Side-chain changes in an antibody Fv directed at a Treponema DUF4160 protein

A glutamate on a loop of the target, a DUF4160 domain-containing protein from Treponema, meets both chains of the starting antibody. Beside it lie strands bearing an arginine and several aromatic side chains. All structures and outcomes described here are inferred from computational prediction, and none is measured.

Target sequence: MPELKRFDGIVIYLMFNDIKHHNKPHVHVFYGEFRASVAIDGTILAGEMPAKQLKSVQNWLKRNEEKAYAAWNLAVQNKHFDKIDS

Starting Fv: VH: QVQLVQSGAEVKKPGASVKVSCKASGYTFIDYTIHWVRQAPGQGLEWMGYISPRDGSTKYAQNFQDRVTMTRDTSISTAYMELSRLRSDDTAVYYCARFDYDLFKMAFAYWGQGTTVTVSS VL: DIVMSQSPSSLSASVGDRVTITCKSSQSIYDAVFEMDALAWYQQKPGKSPKLLIYWVSNLESGVPDRFSGSGSGTDFTLTISSLQPEDFATYYCQQYVKGTTFGQGTKLEIK

Co-folded model of the target and the binder:
């Protein structure tokens, strides 16, 4: 299950075995028709997101930084990771 | 389970308006966009636009921009599509579809049964 | 707008035949966020709603028989039915979702 967290219509997920133009640890996010790749440090790497929802994602990543890096490391190794409840 | 149920068939005269409803059940209505797609007799699928039920925001296909209005009522989990200034070439089956990004499909896994709109003099 | 062009527009085939249907986009349908081509295939029978067959080029929707497969990249995509069954006679549509939503014009598959 690639989903990491869902709240307020926002879905944050990781892709297994991610083949990438970006080596920076990141999550994928979508909200309605919007989608973005967001680095765990909050930087947008690709796509777009409405400002309110982007801020919510960035705040969530900051609050869960260590768990997000741990999940990223598991995902790039194609290993199971748990959802982040916080 | 996930179900989209549309209003019944309509017969209209040129110049009138039609409003088709799409009642959703089996999921959290405000979490998924509802798209509208029509199909004229013997023709392919034509995308008309979508509505985000969470905030009511819409995007319309250019061909329908000046005639279509999409709305929703979150208290009854229902989306609406209204097409005005009807012409005979608006005769079609009108579908609602839920955009499904569960498991990252990014496709339309759930469709309403369709609403036949006939525009004739 | 991205135009999706299917070929052939129609074809006739017999039960047991292998069939290929192609879909060509007027420009790239690569999604930079998902790092994949945003292409889906639908089946539609007369009087019925479209049914999702394949998403992200090659992923089968739940309950779709494995005689259906999808392939392609860039602007050129293919739906293959390896051994036609009687229930496979229908119209098939490709669809992109990288910039809005666009369907191909359809390919009608008829019994020979």

Numbering runs sequentially along each chain and follows no antibody scheme. At the outset, the glutamate, target E33, accepts hydrogen bonds from heavy-chain T33, heavy-chain H35 and light-chain Y97, while the arginine, target R35, pairs with light-chain D31. Each candidate is made from, and compared with, the best design so far, called the parent.

(1) Our model suggests that heavy-chain H35->K and Y50->H, with light-chain E35->K, hinder recognition of the target. In the parent, heavy-chain H35 (CDR-H1) hydrogen-bonds to target E33, heavy-chain Y50 (CDR-H2) rests against it, and light-chain E35 (CDR-L1) lies near the like-charged target D18. Lysines might seem suited to these acidic neighbours, but the candidate cannot be placed reliably, and no single change can be blamed. The parent is kept.

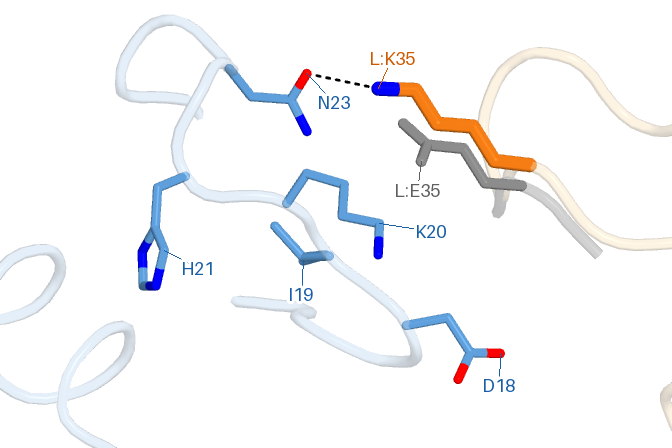
Light-chain E35->K, with the old side chain in gray, the new one in orange and target D18, I19, K20, H21 and N23 in blue. Here and below, any dashes link polar atoms that lie close in one sampled model; some don't hold up in repeat predictions, and the text doesn't count them.

(2) Heavy-chain Y101->E with light-chain E35->G seems to hurt predicted binding. The first removes a CDR-H3 ring that lies against target F30, and the second removes the charge near target D18 while probably loosening CDR-L1. With no dependable pose, the new contacts are unknown, and neither change is retained.

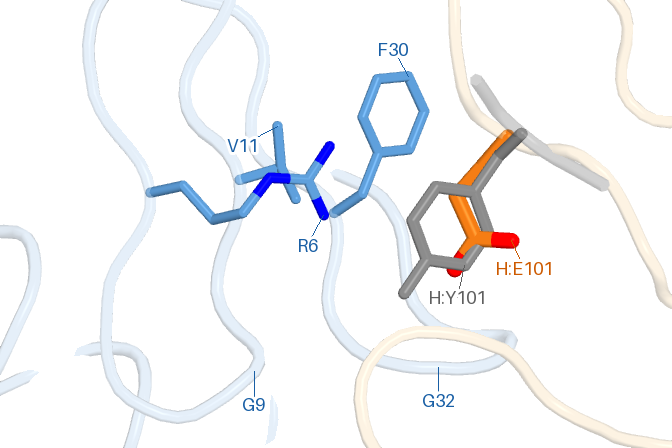
Heavy-chain Y101->E, shown with target R6, V11 and F30.

(3) Applied to the parent, light-chain M36->I is predicted to be binding-neutral. Neither side chain at this CDR-L1 position holds a lasting contact with the target, which may explain the tolerance. Heavy-chain F104 loses its contact with target F30 at no evident cost. The parent stands.

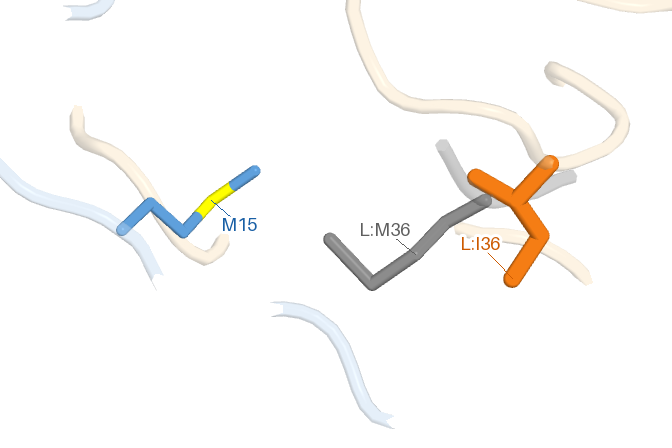
Light-chain M36->I, shown with target M15.

(4) With heavy-chain F104->L, the candidate is expected to bind on par with the parent. The CDR-H3 phenylalanine lies against target P2, Y13 and F30, whereas the smaller leucine finds no stable partner. Those ring contacts therefore appear to add little in this pose. The change is not kept.

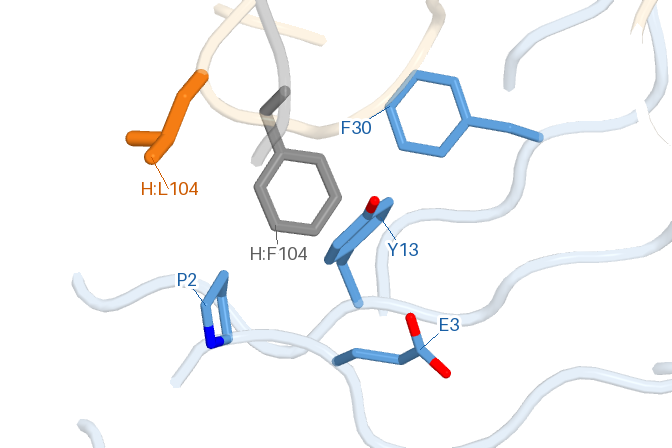
Heavy-chain F104->L, with target P2, E3, Y13 and F30.

(5) Against the target, heavy-chain F99->N, Y101->E and F104->Y make for a far better predicted binder. All three lie in CDR-H3, and the pose shifts. Position 99 only grazes target E33, before and after. Position 101 gives up target F30 for a glancing approach to target R6 and Y13. The new tyrosine keeps target Y13, leaves target P2 and F30, and settles against target M1, hydrogen-bonding to its backbone. Heavy-chain L103, itself unchanged, now meets target V11 and F30 and forms a backbone hydrogen bond to target Y13. That fit may outweigh the lost contact of heavy-chain T33 with target G32 and the lost backbone bond of light-chain Y97 to target R35, although no change can be credited alone. This candidate becomes the parent.

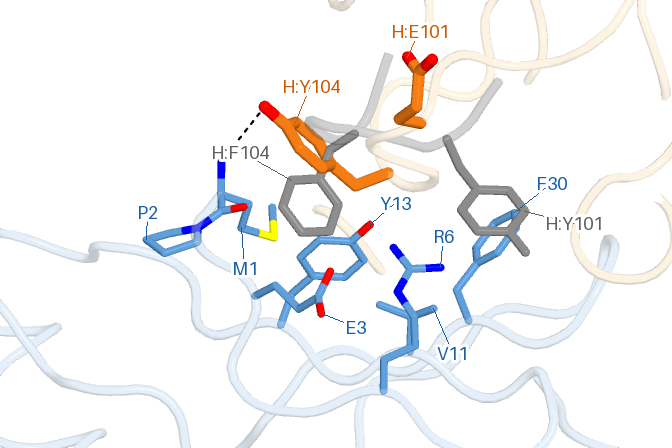
Heavy-chain F104->Y and Y101->E, with target M1, P2, R6, V11, Y13 and F30.

(6) Our model suggests that heavy-chain R54->W, with light-chain V33->Q and F34->N, severely hinders recognition. In the parent, heavy-chain R54 (CDR-H2) leans on target Y31. In CDR-L1, light-chain V33 covers target R35, A36 and A46, and light-chain F34 covers target M1, H28, F30 and R35. Polar amides are plausibly poor substitutes for this hydrophobic pair, but the candidate has no trustworthy pose and the tryptophan may share the blame. The parent is retained.

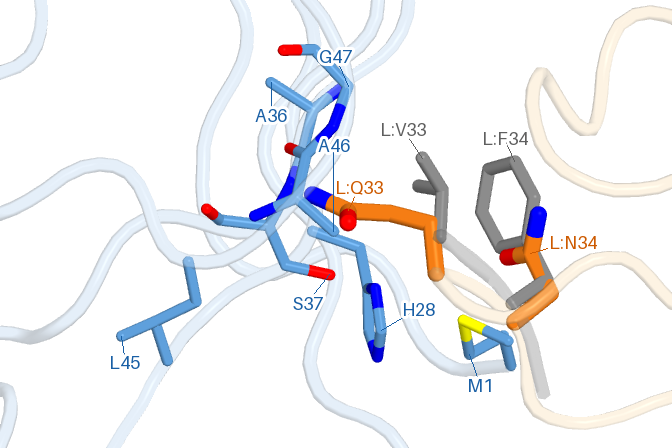
Light-chain V33->Q and F34->N, laid onto the parent's pose, with target M1, H28, A36, S37 and A46.

(7) Heavy-chain Y50->W, with light-chain D31->R and V98->A, seems to hurt modelled binding. Tryptophan still lies against target E33. In CDR-L1, however, the salt bridge to target R35 gives way to an arginine that scarcely reaches it, and in CDR-L3 the alanine loses the valine's backbone hydrogen bond to that same residue. Contacts with target Y13 and H28 also fall away. Setting like charges together is a plausible cause, though it is not isolated. All three changes are dropped.

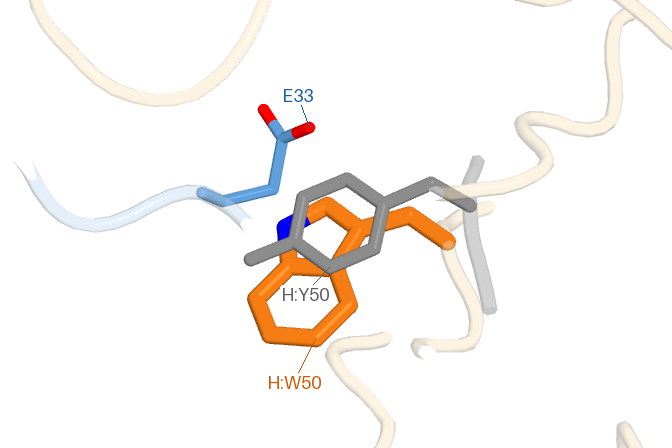
Heavy-chain Y50->W beside target E33.

(8) Applied to the parent, heavy-chain Y104->F is predicted to favor binding. Without its hydroxyl, the ring loses the hydrogen bond to the target M1 backbone, stays against that residue and exchanges target Y13 for M15. Heavy-chain D102 now bonds to that backbone instead, and heavy-chain L103 gains packing against target Y13. A plain ring appears to suit the two methionines, and the gain in candidate 5 evidently does not require tyrosine. The change is carried forward.

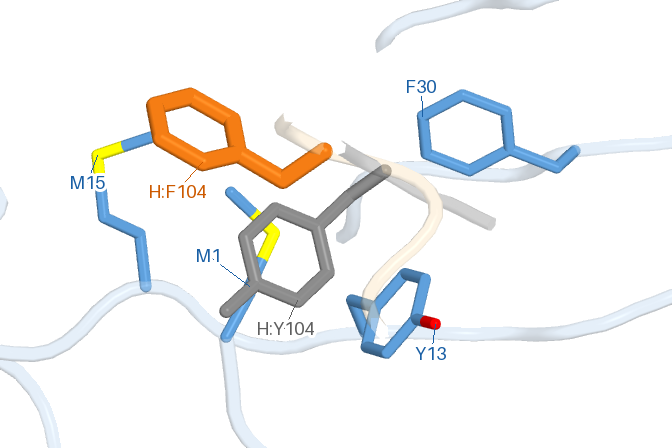
Heavy-chain Y104->F, with target M1, Y13, M15 and F30.

(9) With heavy-chain Y50->R, the candidate is expected to be a far poorer binder than the parent. Arginine maintains the contact with target E33 and adds a salt bridge, yet heavy-chain T33 and H35 both lose their hydrogen bonds to that glutamate. The new charge pair seems to displace an arrangement worth more than itself. Tyrosine stays.

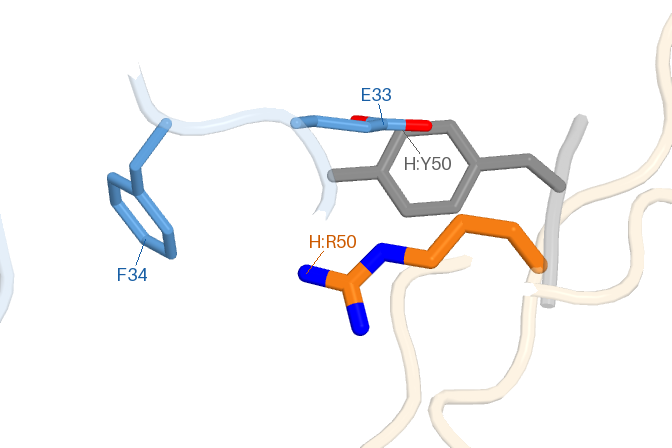
Heavy-chain Y50->R, with target E33 and F34.

(10) Against the target, heavy-chain S52->N and light-chain Y97->P make for a better predicted binder. In CDR-H2, asparagine brushes target Y31 and G32, where serine has no settled contact. In CDR-L3, proline only skims target R35, as the parent's tyrosine does. The gains lie elsewhere: heavy-chain H35 closes against target E33, heavy-chain R54 meets target D8, and heavy-chain D55 hydrogen-bonds to target Y31, although light-chain V98 loses its backbone bond to target R35. The benefit may thus come indirectly, through loop shape. Both changes enter the parent, their shares unresolved.

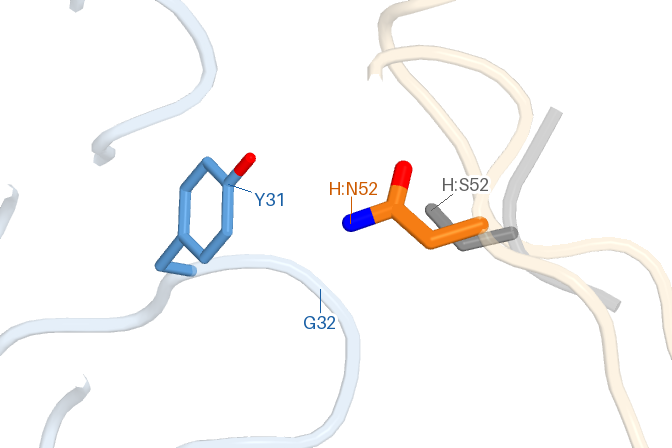
Heavy-chain S52->N, with target Y31 and G32.

(11) Our model suggests that light-chain A32->Y and V33->L have little effect on recognition. The tyrosine loses alanine's faint contact with target A46. The leucine preserves valine's packing against target R35, A36 and A46, though not its backbone bond to target S37. Heavy-chain contacts around target R6, D8, G9, Y13 and Y31 are variously gained and lost, perhaps cancelling out. The parent is unchanged.

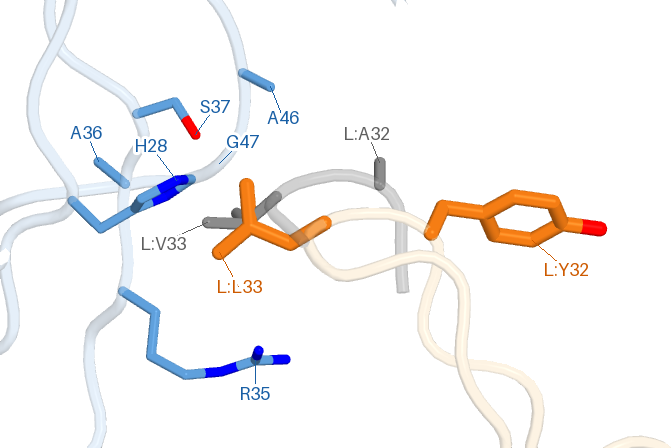
Light-chain V33->L and A32->Y, with target R35, A36, S37 and A46.

(12) Heavy-chain Y50->N seems to hurt computed binding. The short amide hardly reaches target E33, and heavy-chain T33 and H35 again lose their hydrogen bonds to it. Read alongside candidate 9, this suggests that the aromatic ring holds the glutamate where its partners can reach it. The change is set aside.

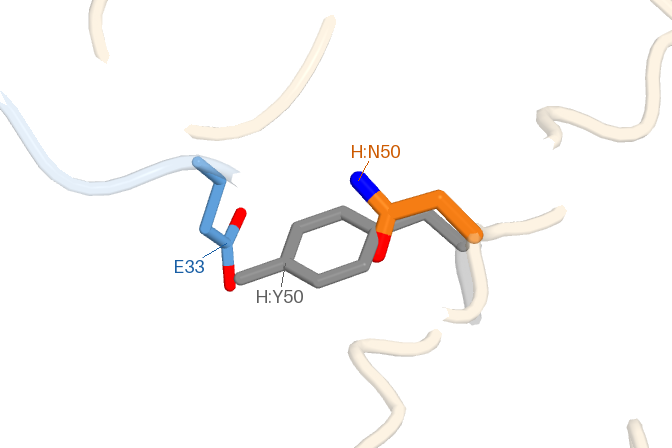
Heavy-chain Y50->N beside target E33.

(13) Applied to the parent, light-chain D31->W is predicted to disfavor binding. The indole lies against target R35 but cannot replace the salt bridge. Heavy-chain M106 also loses its packing against that arginine, as does heavy-chain L103 against target Y13. In keeping with candidate 7, a negative charge appears to be preferred here, and aspartate is retained.

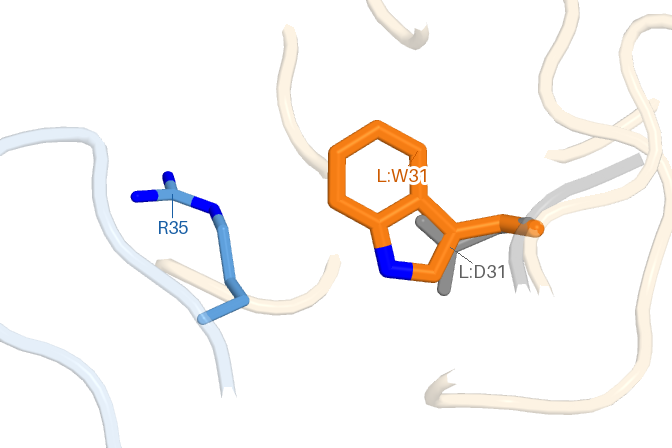
Light-chain D31->W beside target R35.

(14) With heavy-chain N99->Y and L103->Y, the candidate is expected to bind more poorly than the parent. Tyrosine at 99 keeps the hydrogen bond that asparagine now makes to target E33 and adds packing, but heavy-chain T33 loses its own bond there. Tyrosine at 103 retains target F30 and the backbone bond to target Y13, while giving up leucine's packing against target V11 and Y13. Either ring may be too bulky for its place, and new hydrogen bonds to target R6 and D8 do not compensate. Neither change is kept.

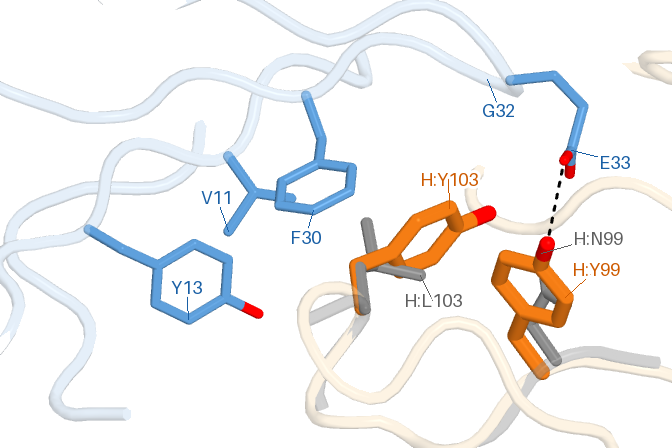
Heavy-chain L103->Y and N99->Y, with target V11, Y13, F30 and E33.

(15) Against the target, heavy-chain D55->R and D102->R make for a far worse predicted binder. In CDR-H2, the hydrogen bond to target Y31 is reduced to fleeting contacts with target Y31, F34 and P50. In CDR-H3, the bond to the target M1 backbone is exchanged for packing and a backbone bond at target Y13. Heavy-chain N52 gains a hydrogen bond to target E33, but heavy-chain T33 and H35 lose theirs, so the charge reversals seem to disturb more than their own sites. The parent stands.

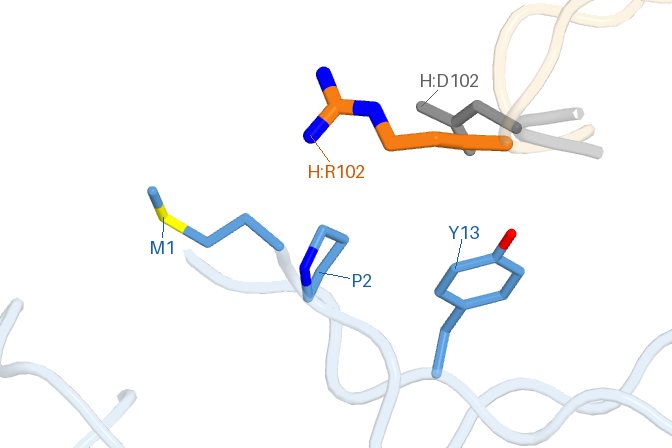
Heavy-chain D102->R, with target M1, P2 and Y13.

(16) Our model suggests that heavy-chain E101->D and light-chain A32->V leave recognition about the same. Either acid makes only marginal contact with target R6 and Y13, and valine, like alanine, just skirts target A46, now also brushing target G47. Light-chain V33 loses its contact with target A46 without apparent penalty. Both changed positions seem peripheral, and the parent is kept.

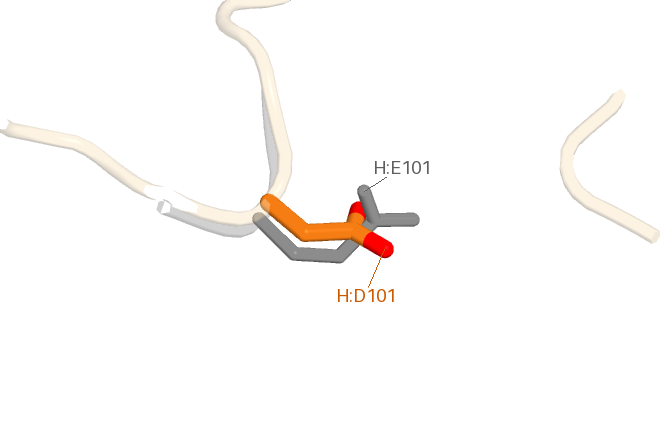
Heavy-chain E101->D, with no target residue near enough to be drawn.

(17) Heavy-chain D55->F seems to hurt predicted binding greatly. The ring rests against target Y31 but cannot accept its hydrogen bond, and heavy-chain T33 and H35 once more lose their bonds to target E33. As candidate 15 also hints, the aspartate may help to seat the target loop that carries the glutamate. The change is rejected.

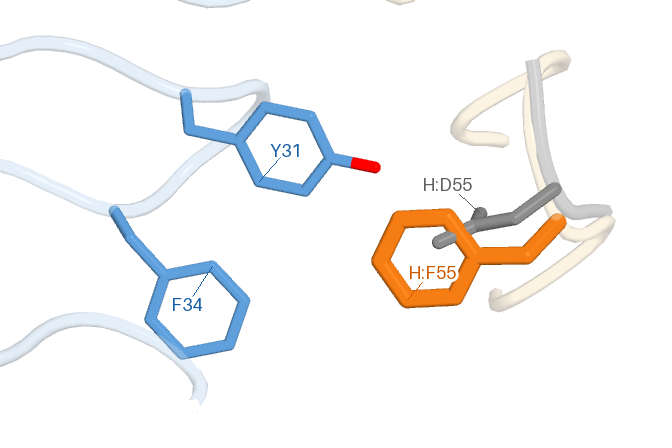
Heavy-chain D55->F, with target Y31 and F34.

The best design overall is candidate 10, which has a confidently modelled interface and is predicted to bind far better than the start. It carries heavy-chain S52->N, F99->N and Y101->E and light-chain Y97->P, with heavy-chain position 104 back at phenylalanine.

Final Fv: VH: QVQLVQSGAEVKKPGASVKVSCKASGYTFIDYTIHWVRQAPGQGLEWMGYINPRDGSTKYAQNFQDRVTMTRDTSISTAYMELSRLRSDDTAVYYCARNDEDLFKMAFAYWGQGTTVTVSS VL: DIVMSQSPSSLSASVGDRVTITCKSSQSIYDAVFEMDALAWYQQKPGKSPKLLIYWVSNLESGVPDRFSGSGSGTDFTLTISSLQPEDFATYYCQQPVKGTTFGQGTKLEIK

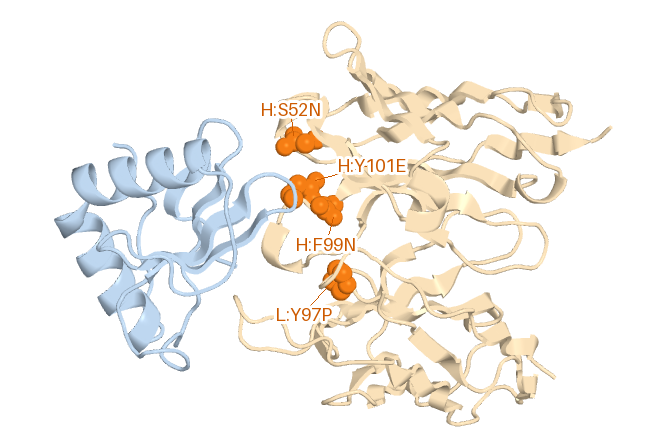
The whole final complex, with the target in pale blue, the Fv in pale orange and the side chains that differ from the start as orange spheres.

The predictions favor a binder that surrounds target E33 with compact hydrogen-bond donors, heavy-chain T33, H35 and N99, backed by the ring of heavy-chain Y50. Nearby, they favor an aspartate at heavy-chain 55 to bond with target Y31. Target R35 is best served by the acid of light-chain D31 and by hydrophobic cover from light-chain V33, light-chain F34 and heavy-chain M106. Leucine at heavy-chain 103 suits the strand surface of target V11, Y13 and F30, and phenylalanine at heavy-chain 104 suits target M1 and M15.

The predictions disfavor arginine or asparagine at heavy-chain 50, and aromatic replacements for heavy-chain D55 or light-chain D31. On the weaker evidence of combined changes, they also disfavor turning the interface aspartates into arginines, making the hydrophobic CDR-L1 pair polar, and enlarging heavy-chain 99 and 103. Above all, they argue against any new contact, even a salt bridge, that comes at the expense of the heavy-chain hydrogen bonds to target E33.